Mutations in a minibinder against a Bacillales macro domain-containing protein

The target is a macro domain-containing protein from Bacillales.

Target sequence: MEFQEIKKDLFSMPEDYCLAHCISADAKMGAGIAVQFRKRFKLSSLQEKANRNELLVGECYKVERVFNLITKSKYWQKPTYDTLTLSLRAMKEICLQEAVNQIAMPEIGCGLDKLQWEKVKEIIMKEFKDTPIQITVCRL

Starting binder sequence: GKSAEELIEELKKMSEEEQLAALAKYFKYMTPEERMAVRDAYNSEELDAVFETAMERLEKLPDYDEIINQ

In silico complex, binder last:
Amino acid sequence: MEFQEIKKDLFSMPEDYCLAHCISADAKMGAGIAVQFRKRFKLSSLQEKANRNELLVGECYKVERVFNLITKSKYWQKPTYDTLTLSLRAMKEICLQEAVNQIAMPEIGCGLDKLQWEKVKEIIMKEFKDTPIQITVCRL
Amino acid sequence: GKSAEELIEELKKMSEEEQLAALAKYFKYMTPEERMAVRDAYNSEELDAVFETAMERLEKLPDYDEIINQ
Repeated sequence: MEFQEIKKDLFSMPEDYCLAHCISADAKMGAGIAVQFRKRFKLSSLQEKANRNELLVGECYKVERVFNLITKSKYWQKPTYDTLTLSLRAMKEICLQEAVNQIAMPEIGCGLDKLQWEKVKEIIMKEFKDTPIQITVCRL
Repeated sequence: GKSAEELIEELKKMSEEEQLAALAKYFKYMTPEERMAVRDAYNSEELDAVFETAMERLEKLPDYDEIINQ
């Protein structure tokens, strides 16, 4: 795996990158960077599943080129390192099955979710270390 | 509106039932980001439980609207 952190607008990444972000199982996407994901991508099918209580914490759901990591039940809750790890593992399995090798993401779990980036980074690197997957973290 | 810090100072003077009533009143008019700022302004397990209860009650109200279409 390759891991890099760059100063770049996540949404300016080439379209052959898949993007990842963390959301709640209610799929509200009403705060933080998730608002931009909801406005820029057609994620209504995911929100319909959430309205039927079909999204599970610790899972990952790919819609088009967007990986939606389900790290908490309600938007106002906080994830744990365990739910983040499970969601990342689920994402890894999808990447291997679909041959997705290039993922861009923000500093997931850190803003409103209050996880510590250094710990999150360690989790990402450990989970993906034996894969061909490149992880690019975009910061402004 | 009222800052998260100002709200927390008022809440510290209240019983749990008074805190729930106050949060229900204020959260109805806040964005998701503002509600989470209140969540984070007073970092204690006891207030976290009151916050969660207030959010659960708010979501059950028949006129509850989430500000997600902006």

All structures and effects on binding described here are computed predictions, not laboratory measurements.

The first trial makes F51M, E52N and E56D in the starting binder, which serves as the template, the best design so far. All three original residues lie in helix 4 and pack against the target's W76. For this variant, the predicted affinity declines sharply, and no reliable bound arrangement emerges. Removing a ring and shortening two side chains probably leaves the tryptophan poorly supported, though the mutations cannot be judged separately.

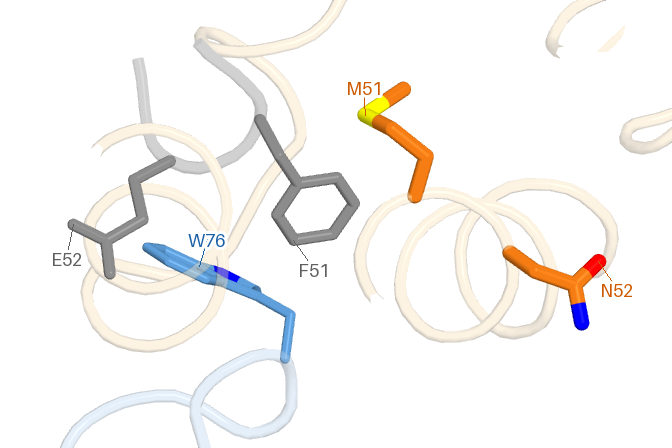
E52N and F51M near the target's W76, with old side chains in gray, new ones in orange and target residues in blue. Each close-up shows one of several predicted models, with close polar atoms joined by dashes; the text goes by what most predictions agree on, which may be fewer bonds.

The second trial makes D40N in helix 3, where the aspartate forms salt bridges with the target's K78 and K114. The predicted affinity conferred by D40N trails that of the template by a wide margin, with no dependable placement on the target. Asparagine is nearly the same size but neutral, which suggests that the negative charge matters between these lysines.

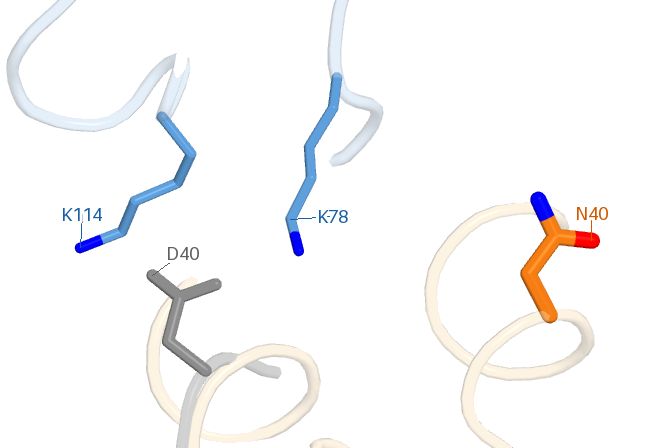
D40N with the target's K78 and K114.

In the third trial, E59S replaces a helix 4 glutamate that pairs with the target's K74 and hydrogen-bonds to W76, while lying near the similarly charged D26. Set against the template, the variant is predicted to bind far more weakly, and its position is uncertain. Serine is probably too short to maintain those bonds, and any relief of repulsion from D26 does not appear to compensate.

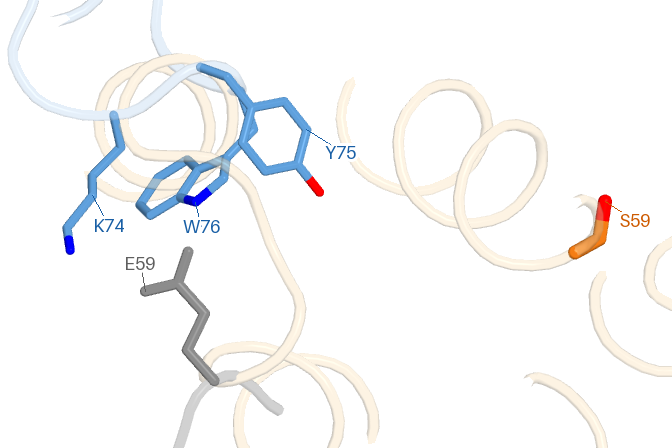
E59S with the target's K74, Y75 and W76.

The fourth trial makes P32M in helix 3, where proline rests against the target's G30 and Y75. For the P32M variant, the predicted affinity improves. Methionine keeps those contacts and also reaches the target's K28, so its long, flexible, nonpolar side chain plausibly covers more of this loop surface. The variant becomes the template.

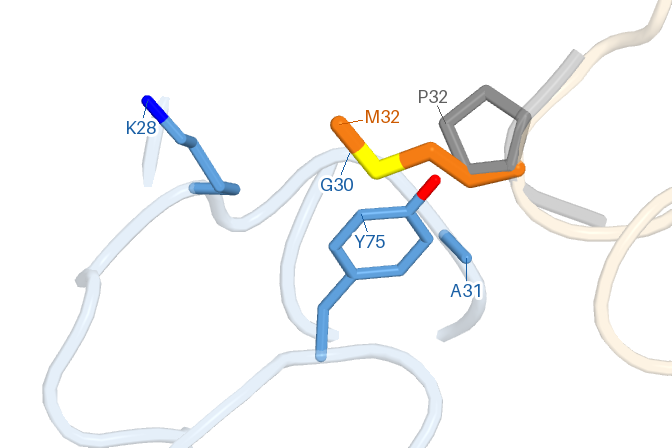
P32M with the target's K28, G30, A31 and Y75.

The fifth trial, M55F, changes a helix 4 methionine that lies against the target's Y75 and W76. The affinity expected with M55F falls far below that of the template, and no convincing complex forms. Although aromatic rings often pack well together, a rigid phenyl group may be unable to fit where methionine can bend.

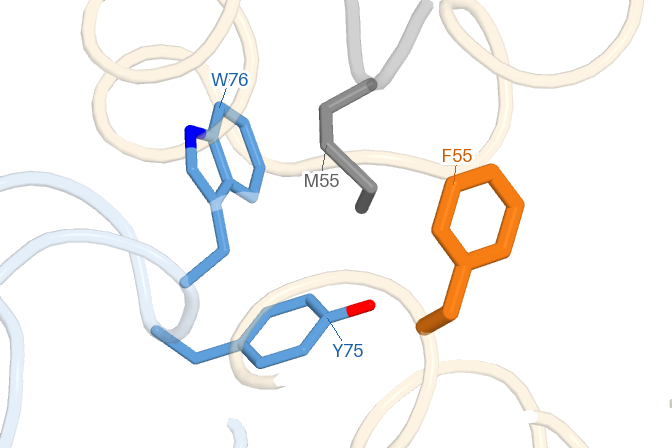
M55F with the target's Y75 and W76.

The sixth trial makes D65Q in helix 5. In the current template, this aspartate forms a salt bridge with the target's K28. Compared with the template, the variant shows inferior predicted binding. Glutamine makes no persistent contact with the target, so the lost charge pair is the likely cost.

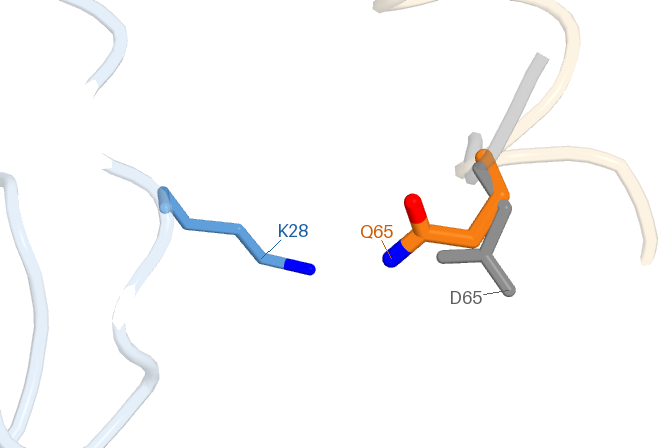
D65Q with the target's K28.

The seventh trial makes D40Q, replacing an aspartate that now packs against and pairs with the target's K114. For this variant, the computed affinity declines. Glutamine lies against the target's L112 instead, and other contacts shift. The binder's M36 trades W76 for A31 and its R39 loses a hydrogen bond to the Q77 backbone, while its D48 gains a salt bridge with K78. As with asparagine, a neutral amide seems a poor substitute for the charge.

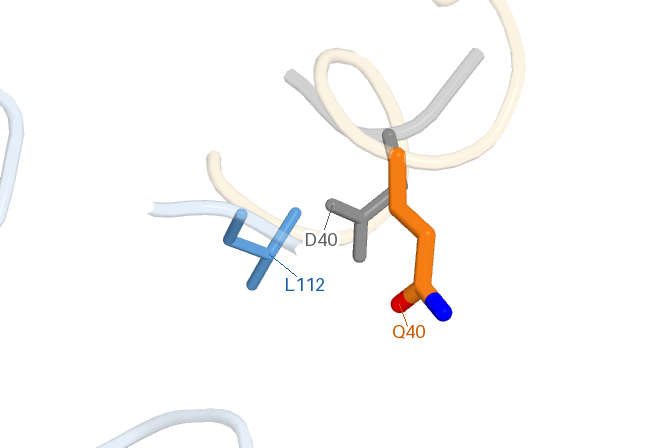
D40Q with the target's L112.

The eighth trial makes R39M in helix 3. The arginine hydrogen-bonds to the target's backbone at W76, Q77 and L112 and packs against K78, despite sharing a positive charge with K72 and K78. The predicted affinity conferred by R39M trails far behind the template's, and the binder finds no well-defined position. Methionine cannot donate side-chain hydrogen bonds, so it probably removes an anchor worth more than the repulsion it relieves.

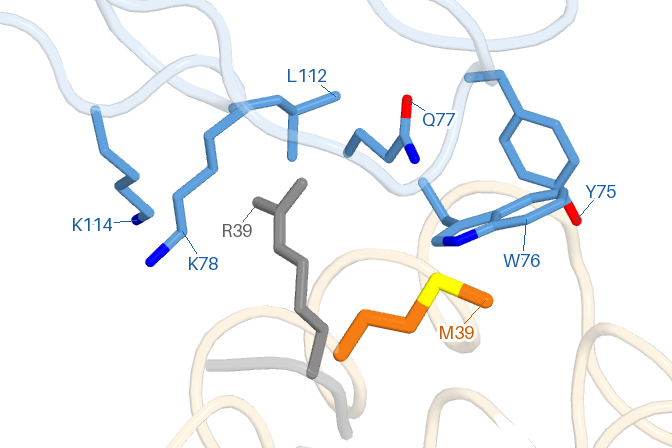
R39M with the target's W76, Q77, K78 and L112.

In the ninth trial, E33D shortens a helix 3 glutamate that touches the target's A31 and hydrogen-bonds to the backbone of G32. Set against the template, the variant's modelled binding is inferior. Aspartate keeps the A31 contact but lacks the hydrogen bond in this structure. With the charge unchanged, the shorter reach may make for a poorer fit to the loop.

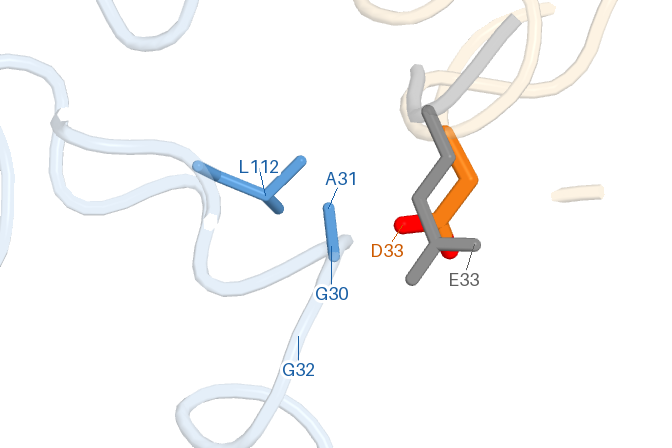
E33D with the target's G30, A31 and G32.

The tenth trial combines E33F, F51L and E59D. The binder's E33 meets the target's A31 and G32, F51 lies against W76, and E59 packs on K74 and W76 while forming a salt bridge with the lysine. For this variant, the predicted affinity drops steeply, leaving no trustworthy bound structure. A lost hydrogen-bond acceptor, a lost ring at position 51 and a shorter acid could each contribute.

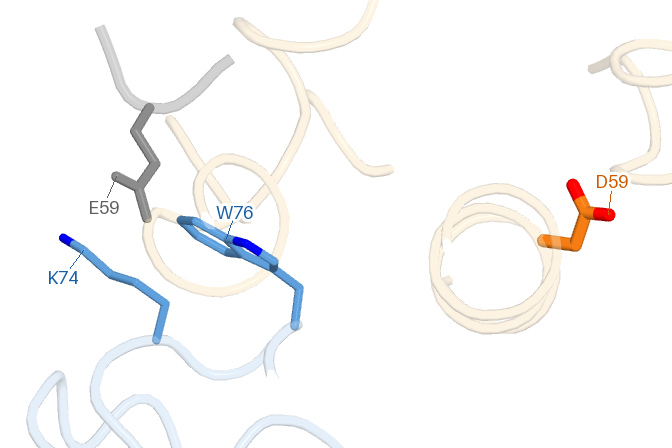
E59D with the target's K74 and W76.

The eleventh trial combines L11F, E18Q and M32P. L11 in helix 1 and E18 in helix 2 have no lasting contact with the target, whereas M32 touches its K28, G30 and Y75. The computed affinity of this combination is far below the template's, with no settled binding position. The starting binder docks with proline at 32, so that reversal seems an incomplete explanation. The other mutations may disturb the binder's own fold, but the contacts do not show this.

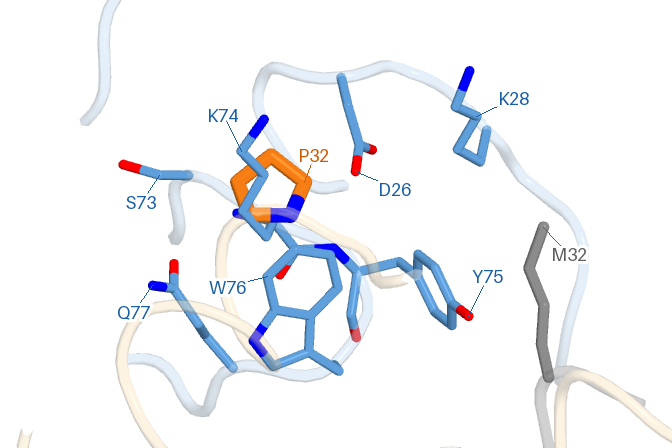
M32P with the target's K28, K74, Y75 and W76.

The twelfth trial combines M36I, D48Q and I68V. M36 in helix 3 packs against the target's Y75, W76 and L112, D48 in helix 4 has no stable target contact, and I68 in helix 5 touches K28. Set against the template, the variant is predicted to bind far more strongly. I36 keeps Y75 and L112, Q48 still has no steady partner, and V68 only grazes K28 and Y75. The binder's R39 is also no longer in close repulsion with the target's K78. Compact, branched side chains may let the helices seat better, but no single mutation can be credited. All three pass into the template.

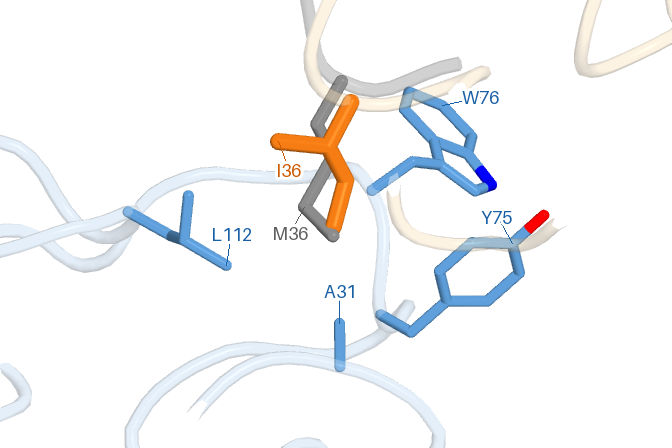
M36I with the target's A31, Y75, W76 and L112.

The thirteenth trial makes L7I in helix 1, at a position without sustained target contact. For the L7I variant, the predicted affinity holds roughly steady. Isoleucine also stays clear of the target, consistent with a mild exchange away from the interface. The template keeps leucine.

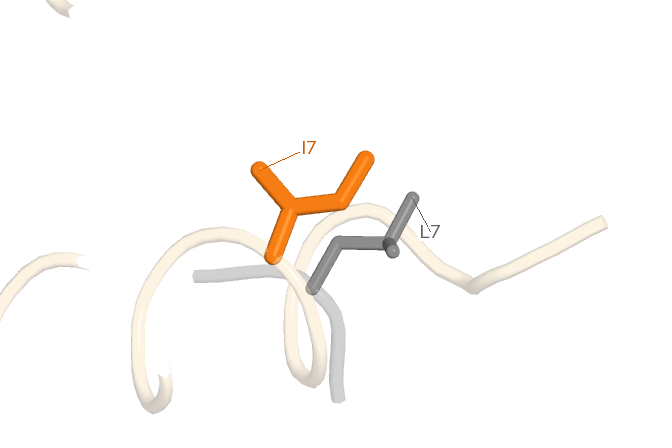
L7I, with no target residue close enough to be drawn.

The fourteenth trial makes E33D in the updated template, where glutamate still touches the target's A31 and bonds to the G32 backbone. The expected affinity conferred by E33D trails that of the template. This time aspartate retains both interactions, so a missing hydrogen bond cannot be the general explanation. Less favorable geometry is possible, but the contacts alone do not account for the decline.

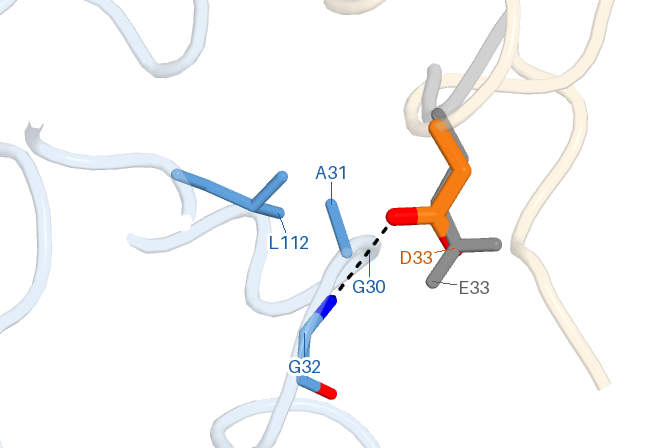
E33D with the target's G30, A31, G32 and L112.

The fifteenth trial combines M32E, R39D and M55D. Both methionines touch the target's Y75, with M32 also covering K28 and G30 and M55 covering W76, while R39 bonds to the backbone at W76, Q77 and L112. Beside the template, the variant's predicted binding is far inferior, and no credible complex emerges. Acids might seem suited to lysine-rich loops, but together these probably sacrifice nonpolar packing and the arginine's hydrogen bonds.

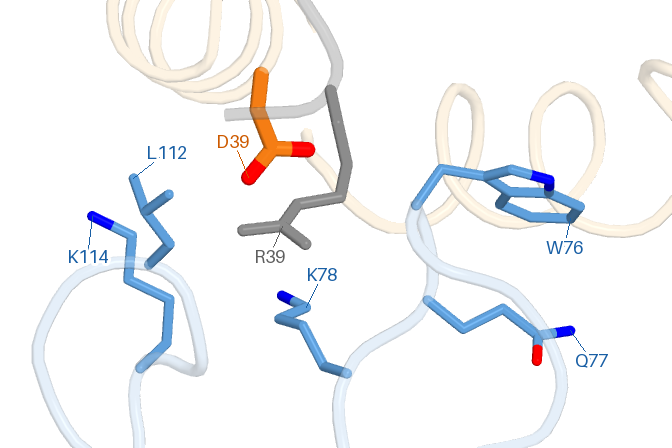
R39D with the target's W76, Q77, K78, L112 and K114.

The sixteenth trial makes R35H in helix 3, where arginine hydrogen-bonds to the target's Y75. For the R35H variant, the modelled affinity improves. Histidine preserves the bond and also packs against the tyrosine. Its compact ring probably suits this aromatic neighbor, and it carries less positive charge toward a basic surface. The variant becomes the template.

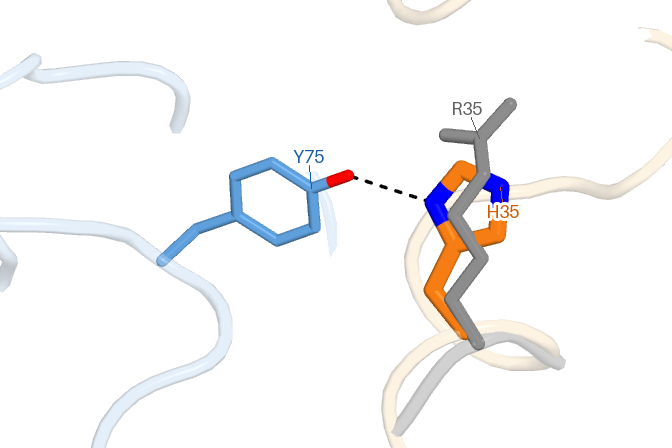
R35H with the target's Y75.

The seventeenth trial combines D40E, F51L and Y64A. The binder's D40 pairs with the target's K114, F51 rests on W76, and Y64 in helix 5 only brushes K28 and Y75. The predicted affinity conferred by these mutations trails far behind the template's, without a reliable docked structure. The longer acid may be misplaced, or the loss of the rings may loosen packing at the interface or within the binder. The trial cannot distinguish these causes.

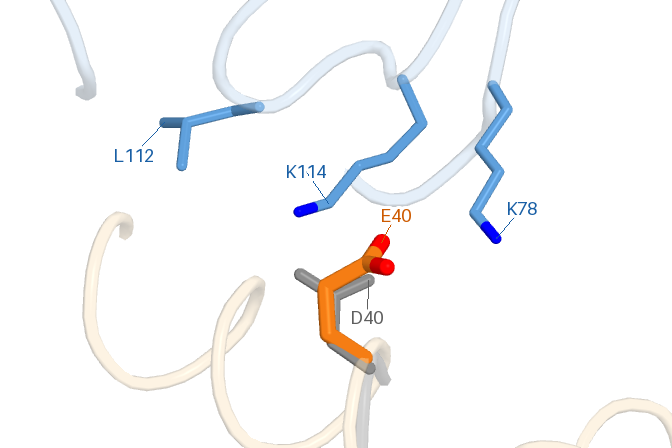
D40E with the target's K78, L112 and K114.

The best design overall is the template from the sixteenth trial, carrying P32M, R35H, M36I, D48Q and I68V. It is predicted to bind far better than the starting binder, and its interface is modelled with confidence.

Final binder sequence: GKSAEELIEELKKMSEEEQLAALAKYFKYMTMEEHIAVRDAYNSEELQAVFETAMERLEKLPDYDEIVNQ

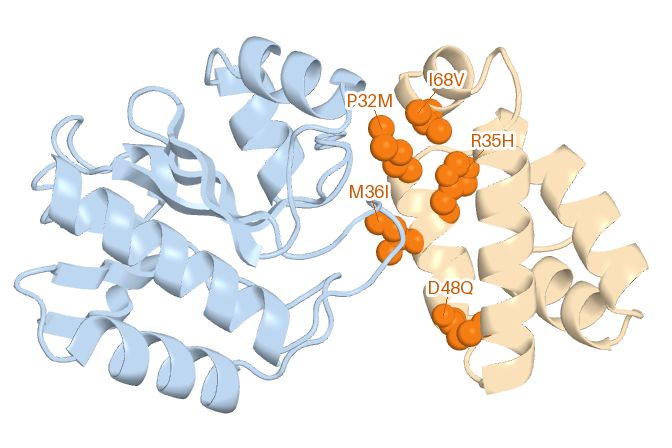
The final complex, with the target in pale blue, the binder in pale orange and side chains that differ from the start as orange spheres.

The predictions favor a binder that surrounds the target's Y75 and W76 with close-fitting side chains from helices 3 and 4. Y75 is met by flexible methionines at binder positions 32 and 55 and by a hydrogen-bonding histidine at 35. W76 lies against the binder's F51, E52, M55 and E59. Isoleucine at 36, against the target's L112, and valine at 68, against K28 and Y75, are supported only as a group with glutamine at 48.

Around this packing, the predictions favor precisely placed polar groups. Arginine at binder position 39 and glutamate at 33 bond to the target's loop backbone, while the binder's D40, E59 and D65 pair with the target's K114, K74 and K28, respectively. They disfavor neutralizing those three acids, shortening E33, replacing R39 with methionine or putting phenylalanine at 55. Combinations that remove the ring at 51, or that put acids in place of the packing methionines and anchoring arginine, are also best avoided.